Side-chain substitutions in a minibinder against a DUF4136 protein

The surface this binder covers is a stretch of β-sheet and its neighbouring loops, where hydrophobic, polar and charged side chains lie close together. It belongs to a DUF4136 domain-containing protein from the Chryseobacterium group, and the 90-residue minibinder meets it mainly through its second and third helices. All structures and effects on binding described here come from computation, not experiment.

Target sequence: MNKLRQLIPILVLLLVTSCNAHKKYSDFDYSYSRSGGFAPIYENFLIKGTDAHYSFEGQGRKVRKDYKLSAAEIQVLEDALAASNFRMIQEDRKKLYDNITTSIVVKKGANAASKSDASFIMPADQHRWNQVVKAFEALIASKTNGTVAR

Starting binder: NDDEPLTPEEQQEQRQLRQQIQEVLQEIREAIQEARKLDPEMAEIFREQMQFYARHAKKARRPRALRRILQQLQDLHKRILRLIEFMRSQ

Backbone model:
């Protein structure tokens, strides 16, 4: 008889927890995406706090998976953004790149900016851009164990 | 090549591609409106990316260049729709 009364508080707690989970990525901290190419792909890596969502689609493959990130993994990424002077990386804006385009969005903090190589990166900034891209790629590779073709 | 006149076949393809580009631009604008309800900052980023491709489409004459731009706009549209779908599933 009293077992049903005890289940009601548990059910209410589960409902509240579920509602909170529905907002996890509505305000993500970082986004790394690649899209396009001749045989097109769509890749996205979203980070909110210590949570990450990875998706890849194209060339006969489809992957969707969630990961947990350590504080150390996030710190390596933040250090790479700071060391590259990410906010000051300049896009060419006059050229059109016609292969797979990489887009990186940092929404918060001292490195907040949105950059893409869709218009190429100015040559003076190419090395710094490559360093940021490599930091995201290394993190993705470590979480996926390099099992997603790139 | 860019200075050469278009053949009649190229002129027809150019017109068809420009029409397809206008159609996908409208689809992208609609997707951006939906994205704005979920993430206004990403919607503005997508709008800037759309405008970048639209400016290049206005400059392009040759069907090969227009086909590349159309493909890039289609890729952008799918990327926006995938983000909307993911955010709504949360």
């Amino acid at each position: 008889m009293n077992k049903l009364r005890q289940l009601i508080p548990i059910l209410v707690l589960l409902l509240v927890t579920s509602c909170n989970a529905h907002k996890k990525y509505s305000d993500f901290d970082y986004s790394y995406s690649r899209s396009g190419g001749f045989a097109p792909i769509y890749e996205n890596f979203l980070i909110k706090g210590t949570d990450a969502h990875y998706s890849f689609e194209g060339q006969g493959r489809k992957v969707r998976k969630d990961y947990k990130l350590s504080a150390a993994e996030i710190q390596v990424l933040e250090d790479a953004l700071a060391a590259s002077n990410f906010r000051m990386i300049q896009e060419d804006r006059k050229k059109l790149y016609d292969n797979i385009t990489t887009s990186i969005v940092v929404k918060k903090g001292a490195n907040a900016a949105s950059k893409s190589d869709a218009s190429f990166i100015m040559p003076a900034d190419q090395h710094r851009w490559n360093q940021v891209v490599k930091a995201f790629e290394a993190l993705i590779a470590s979480k996926t164990n390099g099992t997603v073709a790139r | 090549n860019d200075d050469e006149p278009l053949t009649p076949e190229e002129q027809q393809e150019q017109r068809q591609l420009r029409q397809q580009i206008q159609e996908v631009l409208q689809e992208i604008r609609e997707a951006i409106q939906e994205a704005r309800k979920l993430d206004p900052e990403m919607a503005e980023i997508f709008r800037e990316q759309m405008q970048f491709y639209a400016r290049h489409a206005k400059k392009a004459r040759r069907p090969r260049a227009l086909r590349r731009i159309l493909q890039q706009l289609q890729d952008l549209h799918k990327r926006i729709l995938r983000l909307i779908e993911f955010m709504r599933s949360q």

Substitutions are always in the binder. Each variant is compared with the parent sequence, meaning the best design up to that point.

1. Binder Arg79, in helix 3, hydrogen-bonds to target Ser35. What does Arg79→Ala do? It is predicted to weaken binding greatly. Alanine only grazes target Tyr42, and is probably too short to replace arginine's polar contact with the sheet.

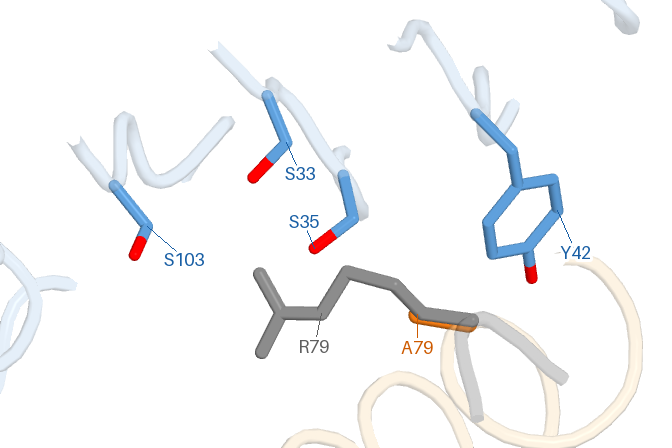
Arg79→Ala, with the old side chain in gray, the new one in orange, and target Ser33, Ser35, Tyr42 and Ser103 in blue. Here and below, any dashes link polar atoms that lie close in one sampled model; some don't hold up in repeat predictions, and the text doesn't count them.

2. In helix 2, Phe52 rests against target Leu96, Ala118 and Ser119. How does Phe52→Arg fare? Affinity is expected to fall. Arginine forms a salt bridge with target Glu91 and a hydrogen bond to Ser119, but these apparently cannot offset the lost hydrophobic packing and the nearby positive charge of target Arg93.

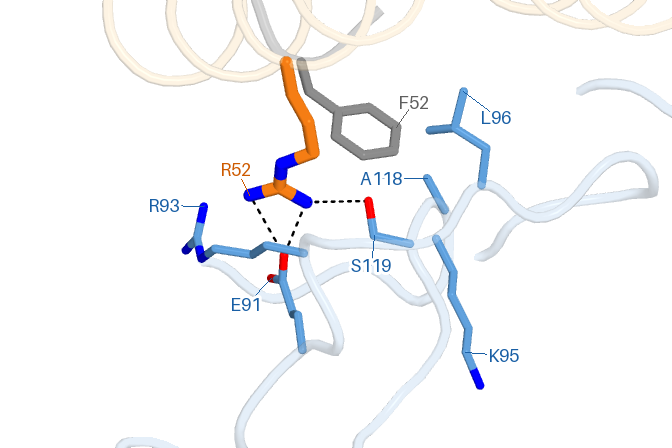
Phe52→Arg beside target Glu91, Arg93, Leu96 and Ser119.

3. What if the same ring gives way to a negative charge, as in Phe52→Asp? This is also predicted to weaken binding. Aspartate pairs with target Arg93 and hydrogen-bonds to Ser119, which suggests that neither charge is worth as much here as covering target Leu96.

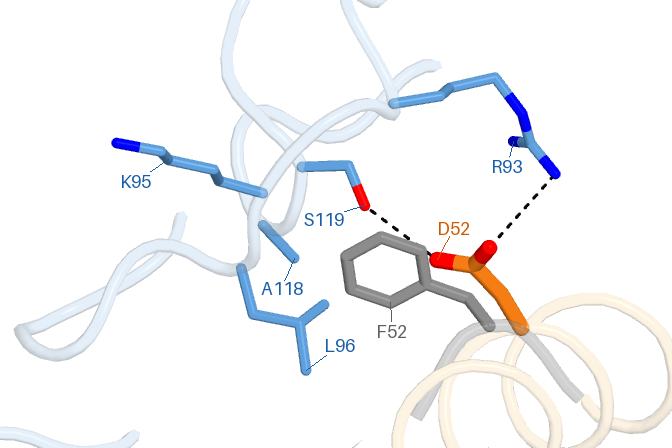
Phe52→Asp near target Arg93, Leu96, Ala118 and Ser119.

4. In helix 3, Arg68 forms a salt bridge with target Asp98, while Arg82 lies against target Tyr42 and pairs with Glu57. What follows from Arg68→Tyr/Arg82→Asp? The variant is expected to enhance affinity greatly and becomes the parent sequence. The binder shifts, with Tyr68 lying along target Leu96, Tyr97 and Asp98 and hydrogen-bonding to Thr101 and the Tyr97 backbone. Asp82 hydrogen-bonds to target Tyr42, Asn44 and Ser55 and pairs with target Arg64. Binder Gln72 moves from target Tyr97 to Ser35. Both aromatic packing and better charge matching may contribute, but their shares cannot be separated.

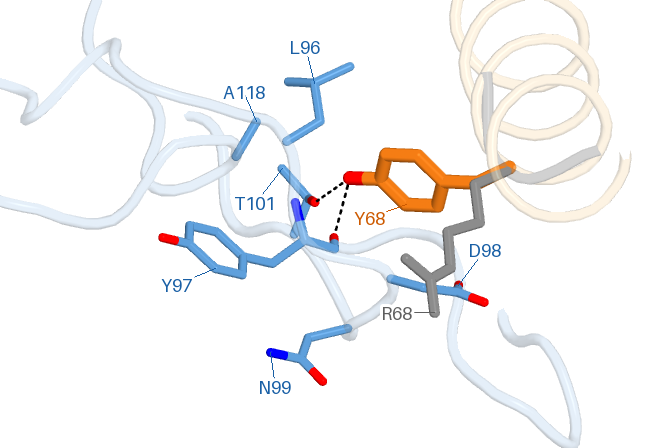
Arg68→Tyr with target Leu96, Tyr97, Asp98 and Thr101, the old binder superimposed on the new pose.

5. Glu41 in helix 2 now forms a salt bridge with target Lys107. Does reversing its charge with Glu41→Arg matter? Predicted binding is about the same, and the parent sequence stays. Arginine still touches the lysine, so this particular salt bridge seems dispensable.

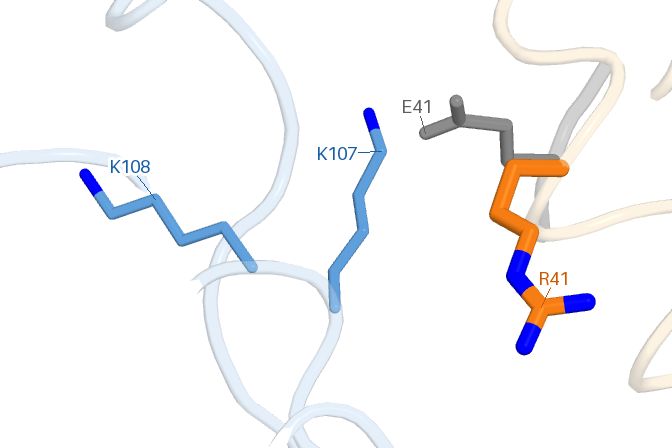
Glu41→Arg next to target Lys107 and Lys108.

6. Asp75 in helix 3 sits against target Ser35 and Tyr42. What is the effect of Asp75→Arg? A large reduction in affinity is expected. Arginine keeps those neighbours, but the backbone hydrogen bond between binder Arg79 and target Tyr42 disappears. The longer, positive side chain may disturb how the helix sits.

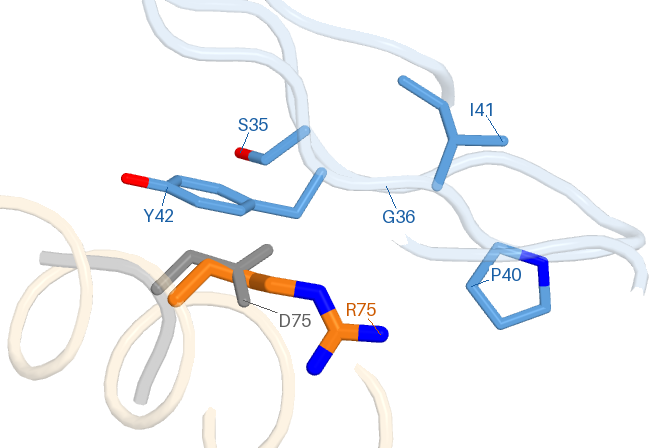
Asp75→Arg among target Ser35, Pro40, Ile41 and Tyr42.

7. Binder loop residue Asp39 pairs with target Lys107, and Gln71 in helix 3 only skims target Gly36, Gly37 and Pro40. How does Asp39→Ile/Gln71→Leu compare? It is predicted to weaken binding sharply. The complex cannot be modelled reliably, so the new contacts are unknown. Removing the negative charge is a possible cause, though either substitution could be responsible.

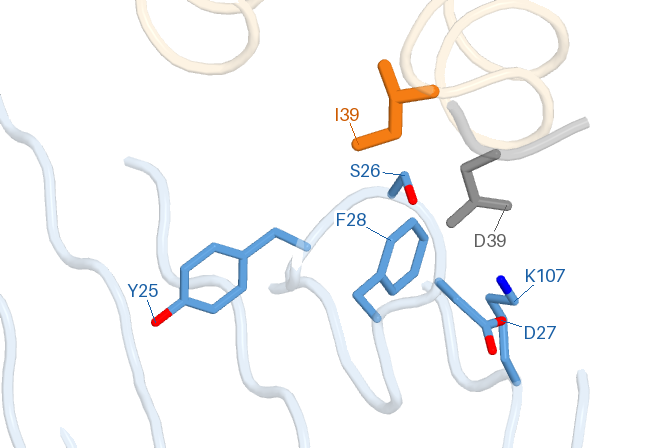
Asp39→Ile with target Asp27, Phe28 and Lys107.

8. Binder Phe52 still covers target Leu96 in the shifted pose. What does a neutral polar group do there, in Phe52→Asn? It is expected to reduce affinity greatly. Asparagine scarcely reaches target Arg93, and binder Tyr53 also loses its hold on Leu96. Together with the charged replacements, this points to a need for a large hydrophobic side chain.

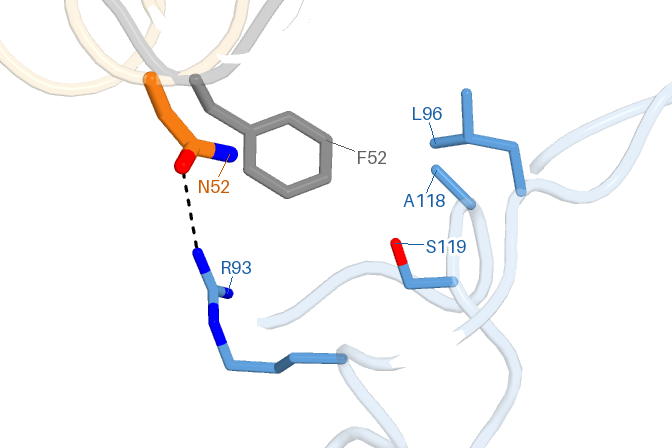
Phe52→Asn beside target Arg93, Leu96, Ala118 and Ser119.

9. Binder Asp75 touches target Ser35 and Tyr42, while binder Asp82 bonds with target Tyr42, Asn44, Ser55 and Arg64. What comes of Asp75→Phe/Asp82→Val? Weaker binding is predicted. Phenylalanine extends the packing to target Pro40 and Ile41, but valine makes only glancing contacts. Losing the polar network at position 82 probably outweighs anything the ring adds, although neither change is tested alone.

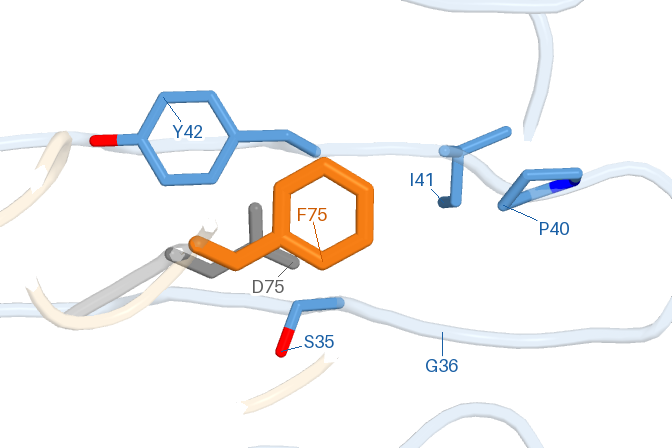
Asp75→Phe among target Ser35, Pro40, Ile41 and Tyr42.

10. Near the end of helix 3, Phe86 nestles among target Leu46, Lys48, Asp51, Ala52 and His53. How does Phe86→Arg perform? Expected affinity drops steeply. Arginine retains contact with Leu46, Asp51 and His53, but a flexible, charged chain likely fills this patch less well than a flat ring.

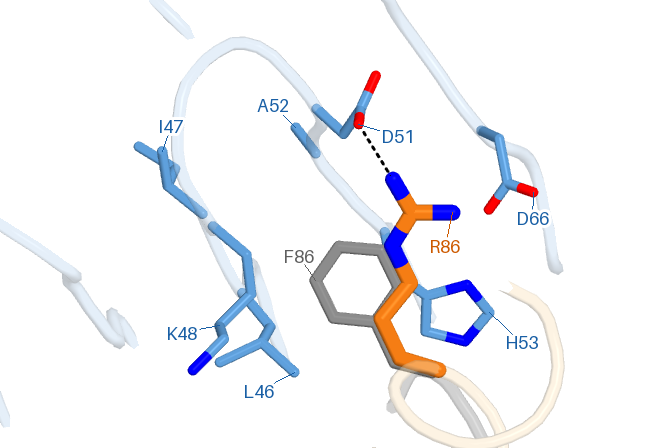
Phe86→Arg against target Leu46, Lys48, Asp51, Ala52 and His53.

11. Binder Asp39 both touches target Lys107 and complements its charge. What happens with Asp39→Trp? The substitution is predicted to weaken binding greatly. Tryptophan contacts target Asp29, Lys48 and Lys107 but makes no salt bridge, and other contacts lapse, including that of binder Met42 with Lys107. A small acidic residue seems to suit this loop better than a bulky one.

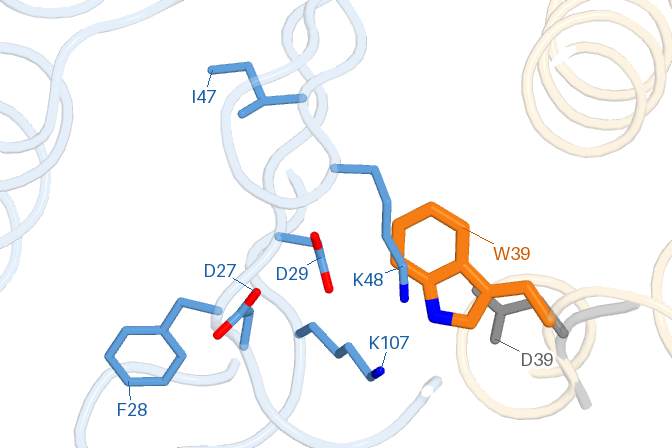
Asp39→Trp near target Asp29, Lys48 and Lys107.

12. Binder Asp82 engages target Tyr42, Asn44, Ser55 and Arg64. What does the extra methylene of Asp82→Glu change? It is predicted to strengthen binding, and this variant becomes the parent sequence. Glutamate keeps those bonds, adds a hydrogen bond to target His53, and settles against target Tyr42 and Arg64. Longer reach with the same charge is the likely advantage.

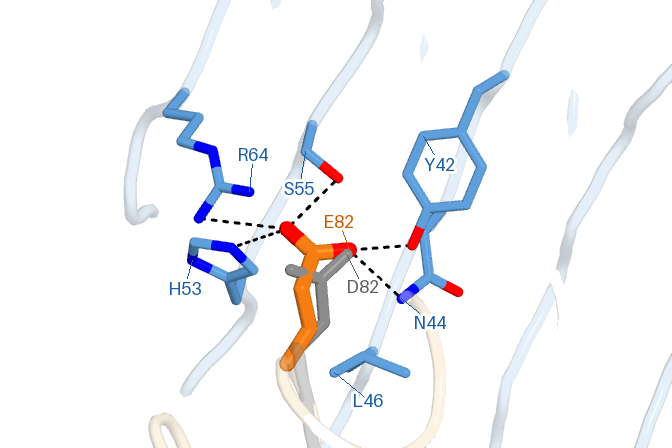
Asp82→Glu with target Tyr42, Asn44, His53, Ser55 and Arg64.

13. Binder Glu82 holds that polar network, and its neighbour Leu83 leans on target Phe28. Where does Glu82→Ile/Leu83→Ile lead? Much lower affinity is expected. Ile83 keeps target Phe28 and adds Leu46, whereas Ile82 hardly meets target Asn44, Ser55 and Arg64. As in the valine variant, the missing carboxylate is the likelier cause, though its effect is not isolated.

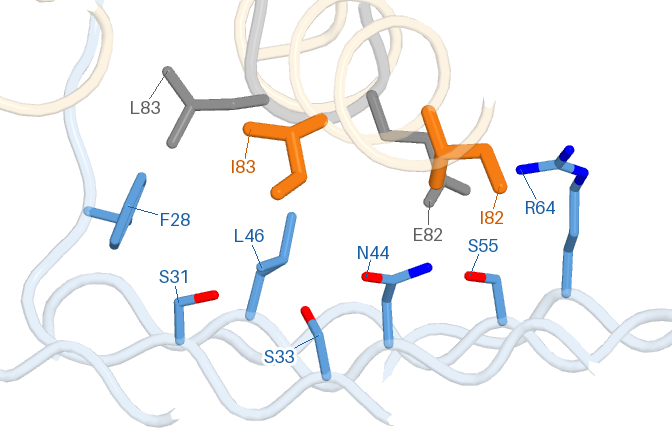
Glu82→Ile/Leu83→Ile beside target Phe28, Asn44, Leu46, Ser55 and Arg64.

14. Ala65 in helix 3 has no consistent contact with the target. What results from Ala65→Met? Predicted affinity hardly moves, and alanine is kept. Methionine reaches target Leu96, but binder Met42 and Leu83 lose contact with target Phe28, so gains and losses may cancel.

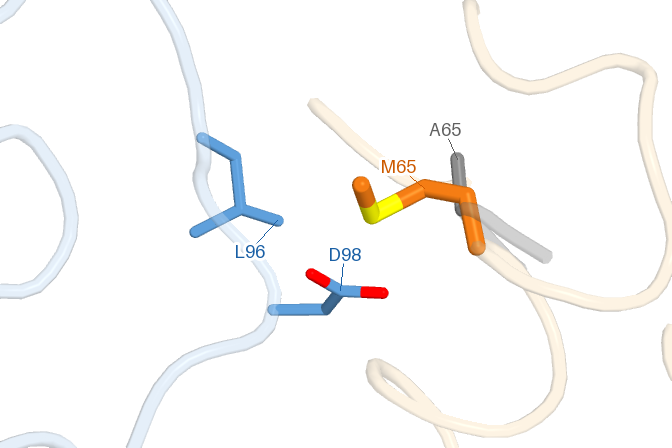
Ala65→Met near target Leu96 and Asp98.

15. Binder Asp39 pairs with target Lys107, while Lys78 in helix 3 lies against target Tyr42 and pairs with Glu57. What does Asp39→Ser/Lys78→Leu do? Binding is predicted to weaken markedly. No dependable placement of the binder emerges to show new contacts. Loss of charge pairing is a plausible reason, but it cannot be assigned to either position.

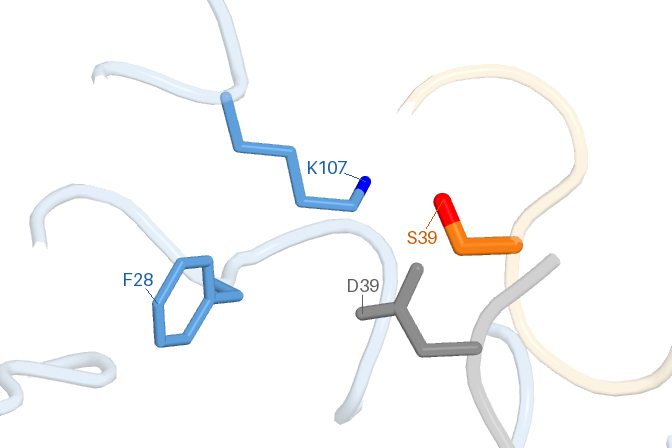
Asp39→Ser with target Phe28 and Lys107.

16. Gln49 in helix 2 lightly brushes target Ser103, Val105 and Ser114. How does Gln49→Glu turn out? It is expected to leave affinity essentially unchanged and is not carried forward. Glutamate only just reaches Ser103, so both side chains probably contribute little.

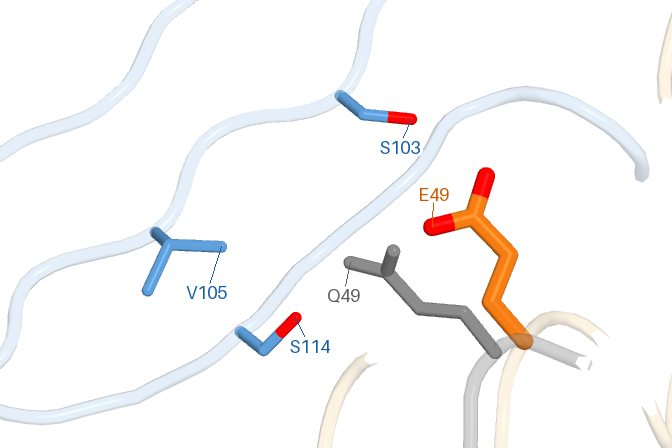
Gln49→Glu beside target Ser103, Val105 and Ser114.

The best design overall carries Arg68→Tyr/Arg82→Glu relative to the start. It is predicted to bind far more strongly, and its interface is modelled with confidence.

Final binder: NDDEPLTPEEQQEQRQLRQQIQEVLQEIREAIQEARKLDPEMAEIFREQMQFYARHAKKARRPRALRYILQQLQDLHKRILELIEFMRSQ

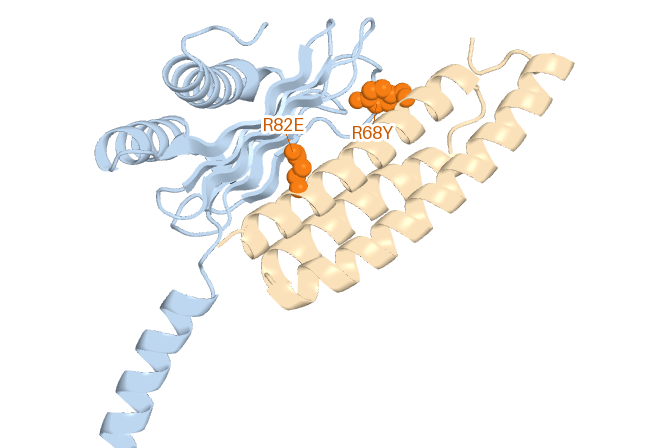
The whole final complex, with the target in pale blue, the binder in pale orange and the side chains that differ from the start as orange spheres.

Against this target, the predictions favor aromatic packing on either side of a polar centre. Binder Phe52 and Tyr68 cover the loop around target Leu96, though tyrosine's own contribution is not isolated, and binder Phe86 fills the patch by target Leu46 and His53. Between them, position 82 does best with an acid, glutamate more than aspartate, facing target Tyr42, Asn44, His53, Ser55 and Arg64. The predictions also favor keeping binder Asp39 beside target Lys107, along with the compact Asp75 and the long Arg79 against the sheet.

They disfavor polar or charged replacements for Phe52, arginine at 75 or 86, alanine at 79, tryptophan at 39, and variants that trade the acid at 82 for a branched hydrophobic residue. Binder positions 41, 49 and 65 tolerate the substitutions tried, with no predicted gain.